The target is the tail completion protein gp17 from Pigmentiphaga litoralis.

Target sequence: MTIEKDILTTLTAGLGAFVGDRVFVDGAPAGTQTPYVVFTQVGGATFGFLESKAPDKKNGRFQVNAWADTRLAVAPIGRLIEDVLVESPALRATVLTGVSSANNDGVDLHGTQQDFSIWFAS

Starting nanobody binder, numbered sequentially along the chain: QVQLVESGGGLVQPGGSLRLSCVDSRSSSDPSVTNWYRQAPGKERELVAALSHRGLTNYADSVKGRFTISRDNAKNTVYLQMRDLKPEDTAVYYCNLILLGSSGGSPWGQGTQVTVSS

Structure prediction before any mutation:
């Protein structure tokens, strides 16, 4: 079991009625229909653990993006992502940033971005 | 314990209207999505409409413009107002609650039958 699978499962369960199965780790395939969600670990691993016995839990920083055709379509999805992650007792997610706008310079998409602290078992 | 009860189904002629009700007896105000699904005989269950606790809605393409999902907070009831009904809308309709943060949906109830017949 990986933390990415747990996050994927949790987001898909909560957002499925709005984004279907379109929740991706690290990147969405080219041509993915909007709306969709992408998340990536951008930091957060504890430094001592490579050389010693690690704690039962690890912390990671995860950046979550939603993408849609318009600002009005994407904004409520971004708010729902926060609710899904914060309400998960298994993930123990904490908000690290407010929801912000994101742009995809290569395409006409509107995005949200938010970073979370998420705890997981090693 | 969450328990959802569907009602309001029946027999109606093409072009008619029905309003389905989904009563949620839980006392929690937890963030959630309430869905209406339908299943015709021999077909997979399909999403018809969804309403989040924040008021975000979504509809299947086949029902857009004809169906409206709404909530009455005083009655803890989510409605599916169906207008301009067609024979292909014939199905058992189910409501379902997804608590945000969970990894799965709530159990399915028995549903309510909608039959559109000339």
């Amino acid at each position: 079991m990986t933390i990415e699978k747990d996050i994927l499962t949790t987001l898909t369960a909560g957002l499925g009625a709005f984004v279907g199965d379109r929740v991706f780790v690290d990147g969405a395939p080219a041509g993915t229909q909007t709306p969709y969600v992408v998340f990536t670990q951008v930091g957060g691993a504890t430094f001592g653990f490579l050389e010693s016995k690690a704690p039962d839990k690890k912390n990671g920083r995860f950046q979550v993006n939603a993408w849609a055709d318009t600002r009005l379509a994407v904004a409520p999805i971004g708010r729902l992502i926060e609710d899904v992650l914060v309400e998960s007792p298994a993930l123990r997610a904490t908000v690290l940033t407010g929801v912000s706008s994101a742009n995809n310079d290569g395409v006409d998409l509107h995005g949200t971005q938010q970073d979370f602290s998420i705890w997981f078992a090693s | 314990q969450v328990q959802l009860v569907e009602s309001g189904g029946g027999l109606v002629q093409p072009g008619g209207s029905l309003r389905l009700s989904c009563v949620d007896s839980r006392s929690s105000s937890d963030p959630s999505v309430t869905n209406w699904y339908r299943q015709a005989p021999g077909k997979e269950r399909e999403l018809v409409a969804a309403l989040s606790h924040r008021g975000l809605t979504n509809y299947a393409d086949s029902v857009k413009g004809r169906f409206t999902i709404s909530r009455d907070n005083a009655k803890n009831t989510v409605y599916l107002q169906m207008r301009d009904l067609k024979p292909e809308d014939t199905a058992v309709y189910y409501c379902n609650l997804i608590l945000l943060g969970s990894s799965g949906g709530s159990p399915w109830g028995q549903g309510t039958q909608v039959t559109v017949s000339s």

All structures and binding outcomes here come from computation, not experiment.

Is the p.Asp30Ser variant predicted to bind more tightly than the baseline (the best design so far, here the starting nanobody)?

Prediction: Yes, more tightly. The edit removes a negative charge from the binder's CDR1, but neither aspartate nor serine keeps steady contact with the target, so the contacts do not explain the gain. This variant becomes the baseline.

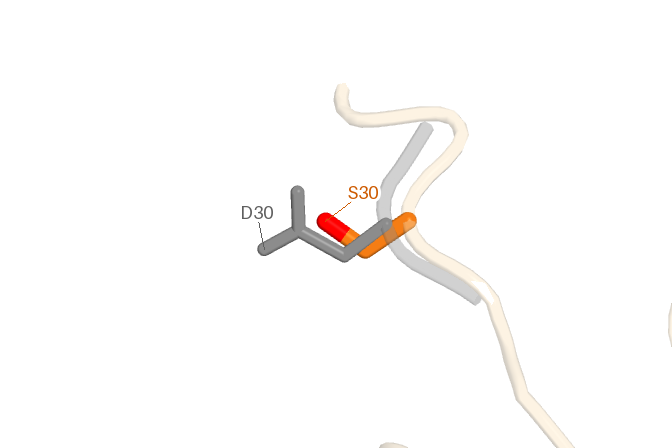
Close-up of p.Asp30Ser, with the old side chain gray and the new one orange; target residues, blue in these close-ups, are too distant to appear. Throughout, dashed lines are the polar contacts of just the one model drawn; the description keeps to bonds found in a majority of the models.

How does predicted affinity change with p.His53Asn + p.Leu100Arg?

Prediction: It falls sharply. In the baseline, CDR2 His53 hydrogen-bonds to target Asp83, while CDR3 Leu100 rests against target Gly14, Asp83 and Val84. The variant has no reliable docked arrangement. Asparagine may miss the hydrogen bond, or arginine may bring charge into a partly nonpolar patch; the effects cannot be separated. The baseline stands.

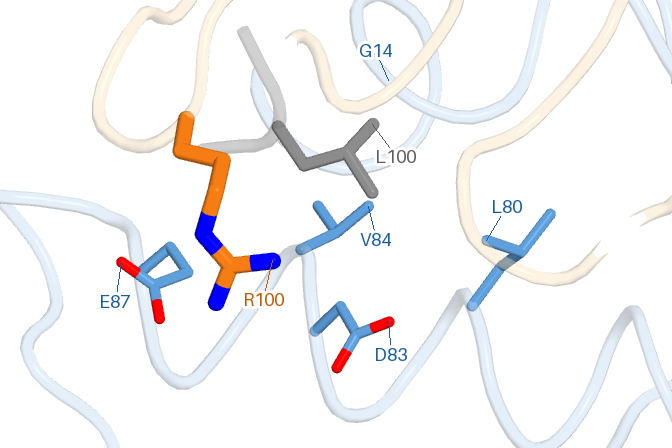
The p.Leu100Arg edit, overlaid on the earlier pose, with target Gly14, Leu80, Asp83, Val84 and Glu87.

If you tried p.Arg54Thr + p.Leu56His, what would you expect for binding?

Prediction: A large decline. In CDR2, Arg54 forms a salt bridge with target Asp83, despite lying against the similarly charged target Arg79, and Leu56 touches target Phe18 and Pro76. The variant cannot be placed with confidence and is dropped. Threonine cannot form a salt bridge, and histidine is more polar than leucine, so either could be responsible.

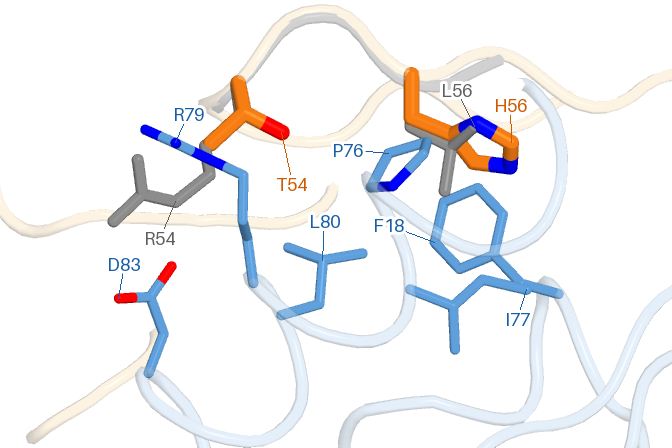
The p.Arg54Thr + p.Leu56His edits, overlaid on the earlier pose, with target Phe18, Pro76, Arg79 and Asp83.

Is the p.Leu100Phe + p.Gly101Ser variant expected to bind more tightly than the baseline?

Prediction: Yes, more tightly. Binder Phe100 keeps the leucine's contacts with target Gly14, Asp83 and Val84 and also reaches Leu80 and Glu87. Next to it, Ser101 only grazes the target, as glycine did. The broad ring plausibly covers this helical surface better, although the serine may contribute too. Both edits enter the baseline.

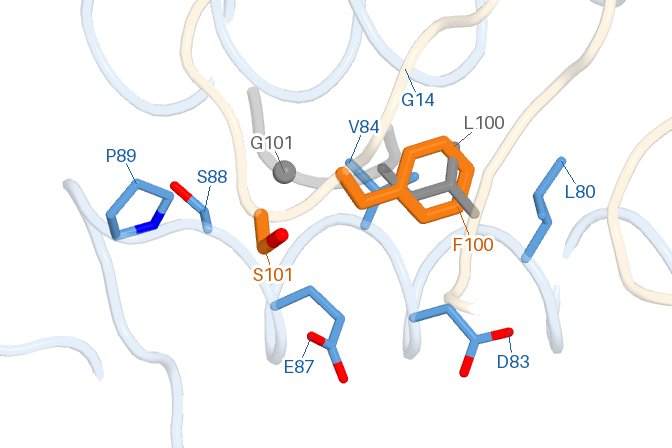
The p.Leu100Phe + p.Gly101Ser edits with target Gly14, Leu80, Asp83, Val84, Glu87 and Pro89.

What happens to predicted affinity with p.Phe100Met?

Prediction: It drops steeply. Binder Met100 still meets target Asp83, Val84 and Glu87 but loses Gly14 and Leu80. This lone edit suggests that hydrophobicity is not enough: a slim, flexible chain seems unable to span the patch as the ring does. Phe100 stays.

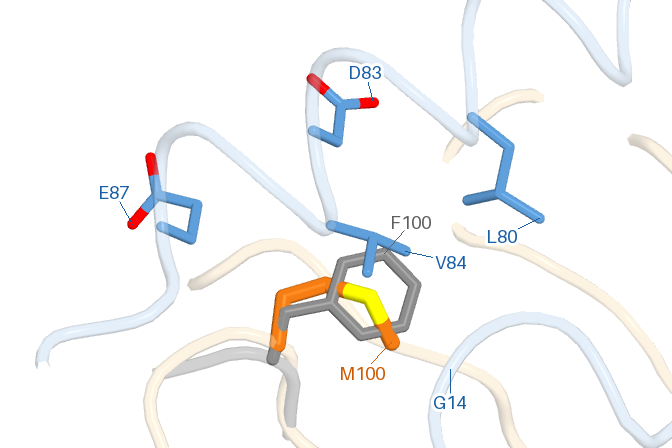
The p.Phe100Met edit with target Gly14, Leu80, Asp83, Val84 and Glu87.

What binding outcome would you anticipate from p.Asn58Tyr + p.Ser101Tyr?

Prediction: A decline. CDR2 Asn58 hydrogen-bonds to the backbone of target Ala17 and touches Phe18. Tyrosine lies against both but gives up the hydrogen bond. Binder Tyr101, like serine, merely brushes target Glu87 and Pro89. The lost bond is a plausible cause, though a cost from Tyr101 cannot be excluded. Neither edit is kept.

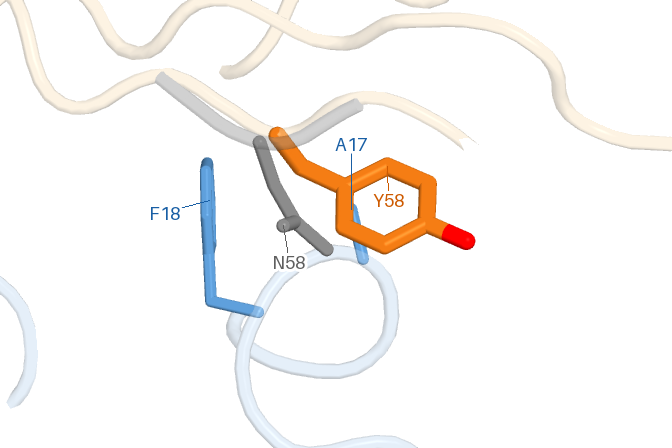
The p.Asn58Tyr edit with target Ala17 and Phe18.

Does the p.Asn58Glu variant bind more tightly than the baseline in the model?

Prediction: No, far less tightly. No dependable pose emerges. The amide of binder Asn58 can donate a hydrogen bond to the target's Ala17 backbone, whereas glutamate is longer, charged and normally only an acceptor. Together with the tyrosine result, this suggests a need for a compact, neutral, polar group. Asn58 stays.

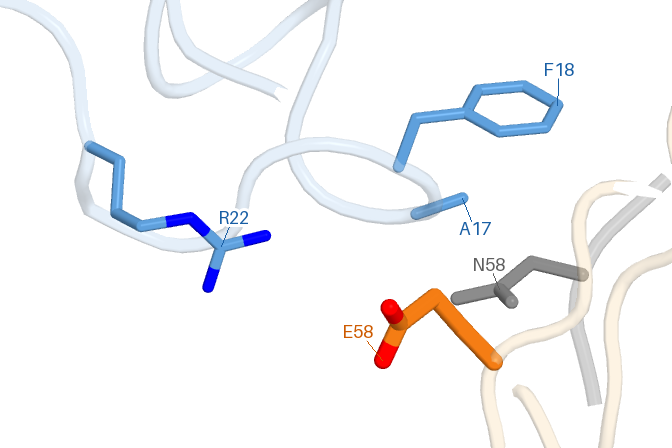
The p.Asn58Glu edit with target Ala17, Phe18 and Arg22.

Describe the change in predicted affinity from p.Ala50Trp + p.His53Val.

Prediction: It falls a long way. Binder Ala50, in CDR2, sits against target Phe18, where tryptophan may not fit, and valine cannot reproduce the hydrogen bond from binder His53 to target Asp83. The variant's placement is uncertain, and the blame cannot be divided. The baseline is unchanged.

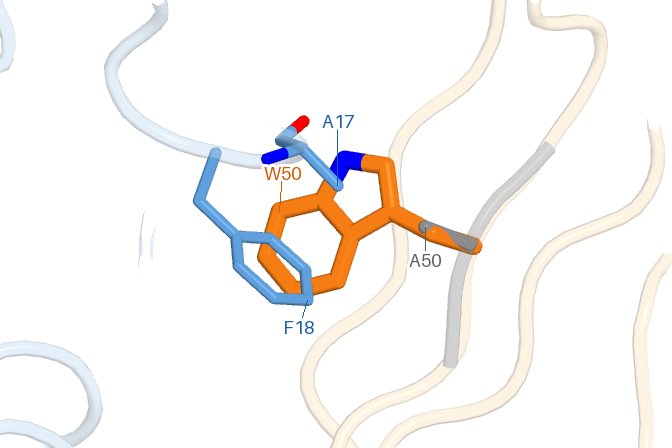
The p.Ala50Trp edit, overlaid on the earlier pose, with target Ala17 and Phe18.

If you made p.Leu51Ile + p.Ser101Thr, how would you expect binding to respond?

Prediction: Essentially no change. Binder residue 51, in CDR2, only skims target Phe18 as either leucine or isoleucine. Binder Thr101 settles against target Glu87, which serine just brushed, with no evident net benefit. These conservative edits at the margins appear tolerated but are not carried forward.

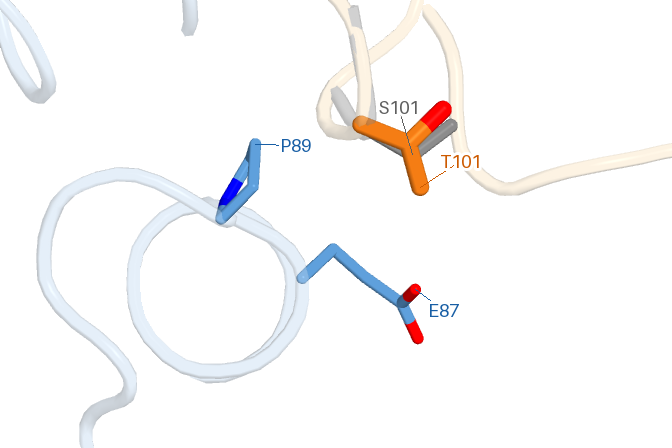
The p.Ser101Thr edit with target Glu87 and Pro89.

Is the p.Pro31Asp variant predicted to bind more tightly than the baseline?

Prediction: No, less tightly. CDR1 Pro31 rests on target Glu87. Aspartate keeps that contact but places a negative charge near both Glu87 and Asp83 of the target. Repulsion from this acidic pair is the likely cost, and Pro31 stays.

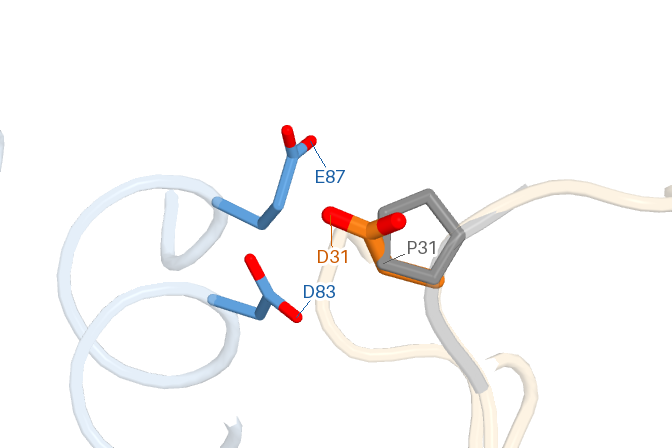
The p.Pro31Asp edit with target Asp83 and Glu87.

How does p.Leu56Ile affect predicted affinity?

Prediction: It falls sharply. Binder Leu56 fits against target Phe18 and Pro76, yet its isomer leaves the complex without a trustworthy pose. Isoleucine is similarly hydrophobic but branches closer to the backbone, so shape probably matters here, either for packing or for the conformation of CDR2. Leucine is retained.

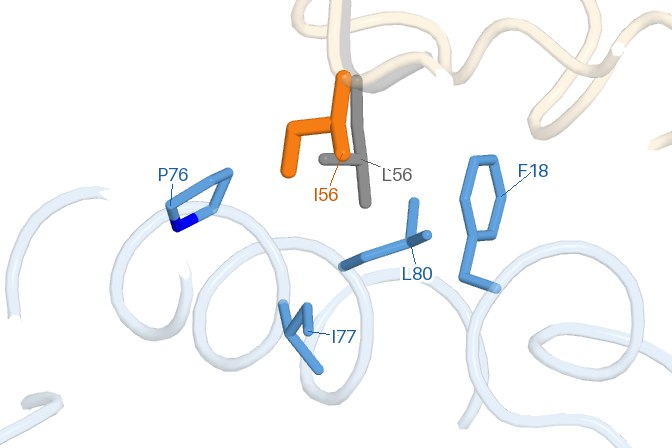
The p.Leu56Ile edit, overlaid on the earlier pose, with target Phe18, Pro76, Ile77 and Leu80.

What would you anticipate for binding with p.Pro31Arg + p.Ser101Tyr?

Prediction: A decline. Binder Arg31 keeps the contact with target Glu87 and adds a salt bridge to Asp83, while binder Tyr101 remains at the fringe near target Glu87 and Pro89. These contacts do not account for the loss. Tyr101 has now appeared in two variants predicted to be weaker, but never alone, so it is only a suspect. Both edits are discarded.

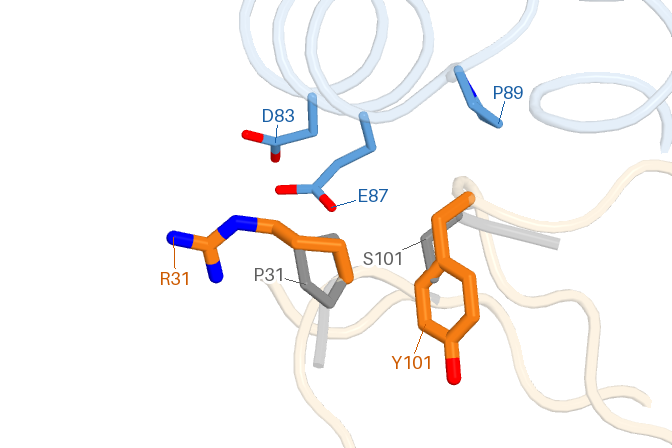
The p.Pro31Arg + p.Ser101Tyr edits with target Asp83, Glu87 and Pro89.

Is the p.Ile98Val + p.Gly105Pro variant expected to bind more tightly than the baseline?

Prediction: Yes, more tightly. Both edits lie in CDR3. Val98 lightly touches target Ala13 and Gly14, where isoleucine grazed only Ala13, and binder residue 105 has no lasting target contact before or after. The contacts explain little. Proline might stiffen the loop in a useful shape, but neither edit is tested alone. Both join the baseline.

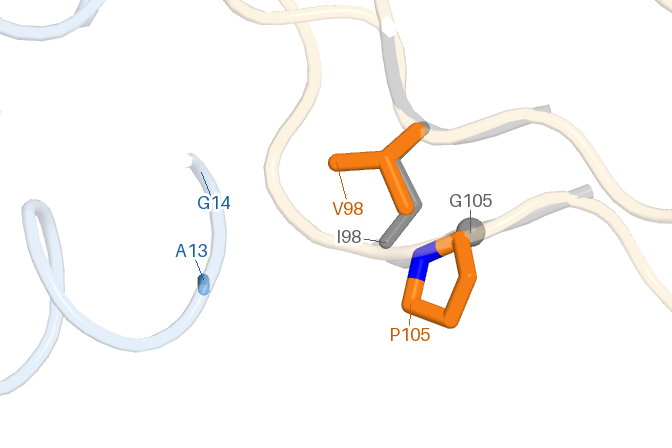
The p.Ile98Val + p.Gly105Pro edits with target Ala13 and Gly14.

Describe the shift in predicted affinity with p.Val33Trp + p.Arg54Asp.

Prediction: It drops steeply. CDR1 Val33 lies against target Phe18, and binder Arg54 pairs with target Asp83. Tryptophan may overcrowd the first site, while aspartate would turn attraction into repulsion at the second. Either could explain why no convincing pose is found. The baseline stands.

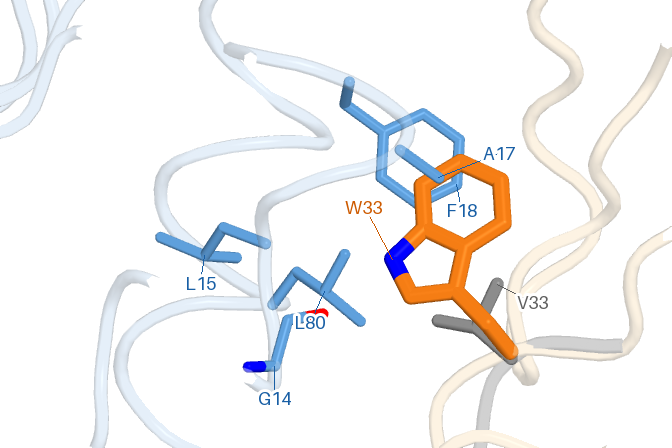
The p.Val33Trp edit, overlaid on the earlier pose, with target Gly14, Leu15, Ala17, Phe18 and Leu80.

If you tried p.Arg54Trp + p.Phe100Leu, what binding outcome would you expect?

Prediction: A large decline. Binder Trp54 leans on target Arg79 and Asp83 but cannot form the salt bridge. Binder Leu100 loses target Gly14 and Leu80, just as methionine did. Both losses probably matter, in unknown proportions, and neither edit is kept.

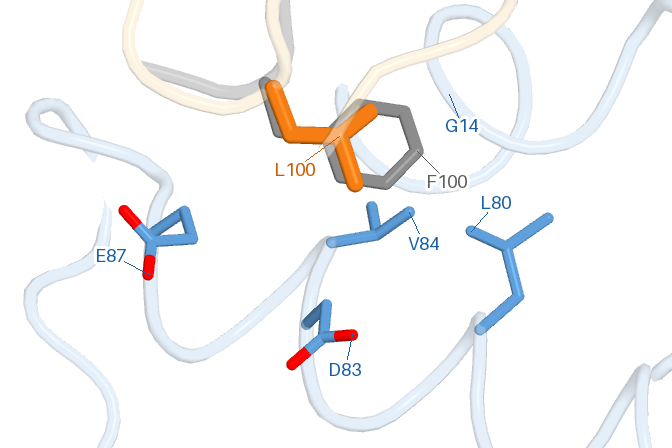
The p.Phe100Leu edit with target Gly14, Leu80, Asp83, Val84 and Glu87.

Does the p.Leu51Ile + p.Ser52Pro variant bind more tightly than the baseline in the model?

Prediction: No, far less tightly. In CDR2, Pro52 touches target Phe18 and Leu80 as serine did, but Ile51 slips out of contact, and binder Ala50 and Leu56 both lose their hold on Phe18. Since p.Leu51Ile appeared tolerated earlier, suspicion falls on proline, whose constrained backbone may distort the loop. The variant is set aside.

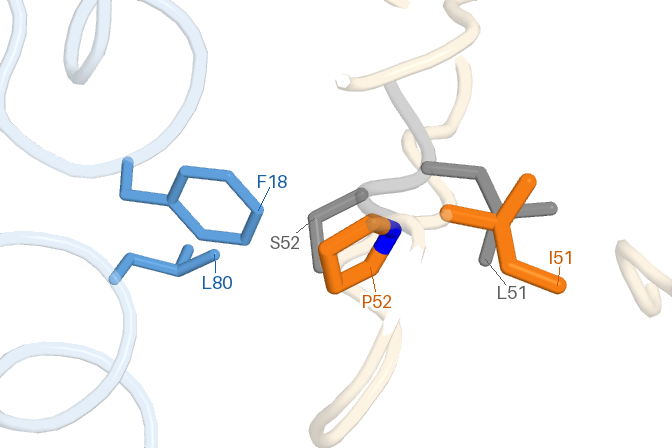
The p.Leu51Ile + p.Ser52Pro edits with target Phe18 and Leu80.

What change in predicted affinity follows from p.Pro31Lys?

Prediction: It holds steady. Binder Lys31 forms salt bridges with target Asp83 and Glu87, where proline simply rested on Glu87. The attraction may be offset by the cost of shedding water from charged groups and losing proline's rigidity. As with arginine here, a new salt bridge does not guarantee a predicted gain. Pro31 remains.

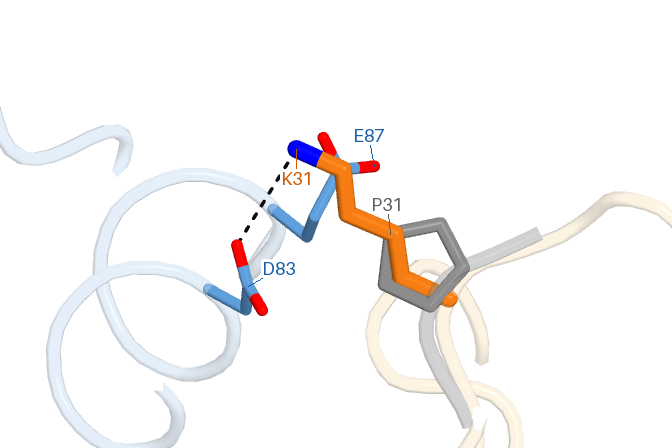
The p.Pro31Lys edit with target Asp83 and Glu87.

What would you expect for binding from p.Ala50Phe + p.Phe100Pro?

Prediction: A large decline. The variant cannot be docked reliably. Phenylalanine at binder position 50 may crowd target Phe18, while proline at position 100 removes the ring that stretches from target Gly14 and Leu80 to Glu87, and may bend CDR3. Either could suffice, and the baseline is retained.

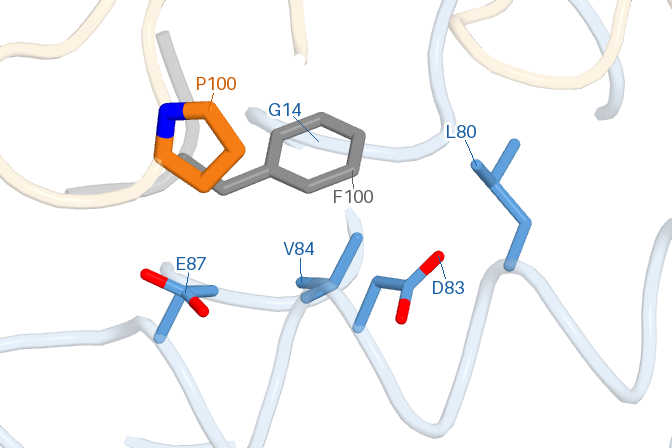
The p.Phe100Pro edit, overlaid on the earlier pose, with target Gly14, Leu80, Asp83, Val84 and Glu87.

The best design overall carries p.Asp30Ser + p.Ile98Val + p.Leu100Phe + p.Gly101Ser + p.Gly105Pro. It is predicted to bind far better than the starting nanobody, with a confidently modelled interface.

Final sequence: QVQLVESGGGLVQPGGSLRLSCVDSRSSSSPSVTNWYRQAPGKERELVAALSHRGLTNYADSVKGRFTISRDNAKNTVYLQMRDLKPEDTAVYYCNLVLFSSSGPSPWGQGTQVTVSS

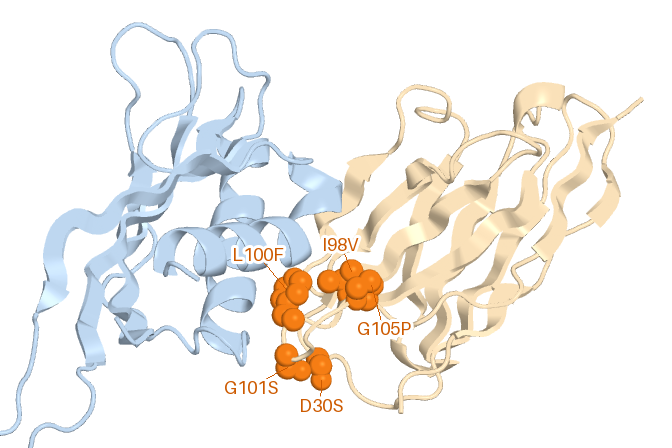
The whole final complex, with the target pale blue, the binder pale orange and side chains that differ from the start as orange spheres.

For this target, the predictions favor a close fit around its Phe18, supplied by binder Val33, Ala50, Ser52, Leu56 and Asn58, with framework Leu47 against the neighboring target Ala17. Position 56 prefers leucine even to isoleucine, and position 58 favors a compact amide that hydrogen-bonds to the target backbone. Bulky aromatics at 33 or 50 and proline at 52 look best avoided, although each was tried only alongside another edit.

On the target's helical patch of Gly14, Leu80, Asp83, Val84 and Glu87, the predictions favor a broad aromatic ring at binder position 100, with phenylalanine clearly ahead of methionine. They also favor meeting target Asp83 with a hydrogen-bonding His53 and a positive Arg54, again on evidence from paired edits. Binder position 31 accepts proline or lysine but disfavors a negative charge beside the target's acidic pair. Around the edges, the favored binder has Ser30, Val98, a small polar residue at 101 and Pro105, which make little or no direct contact and may help by shaping the loops.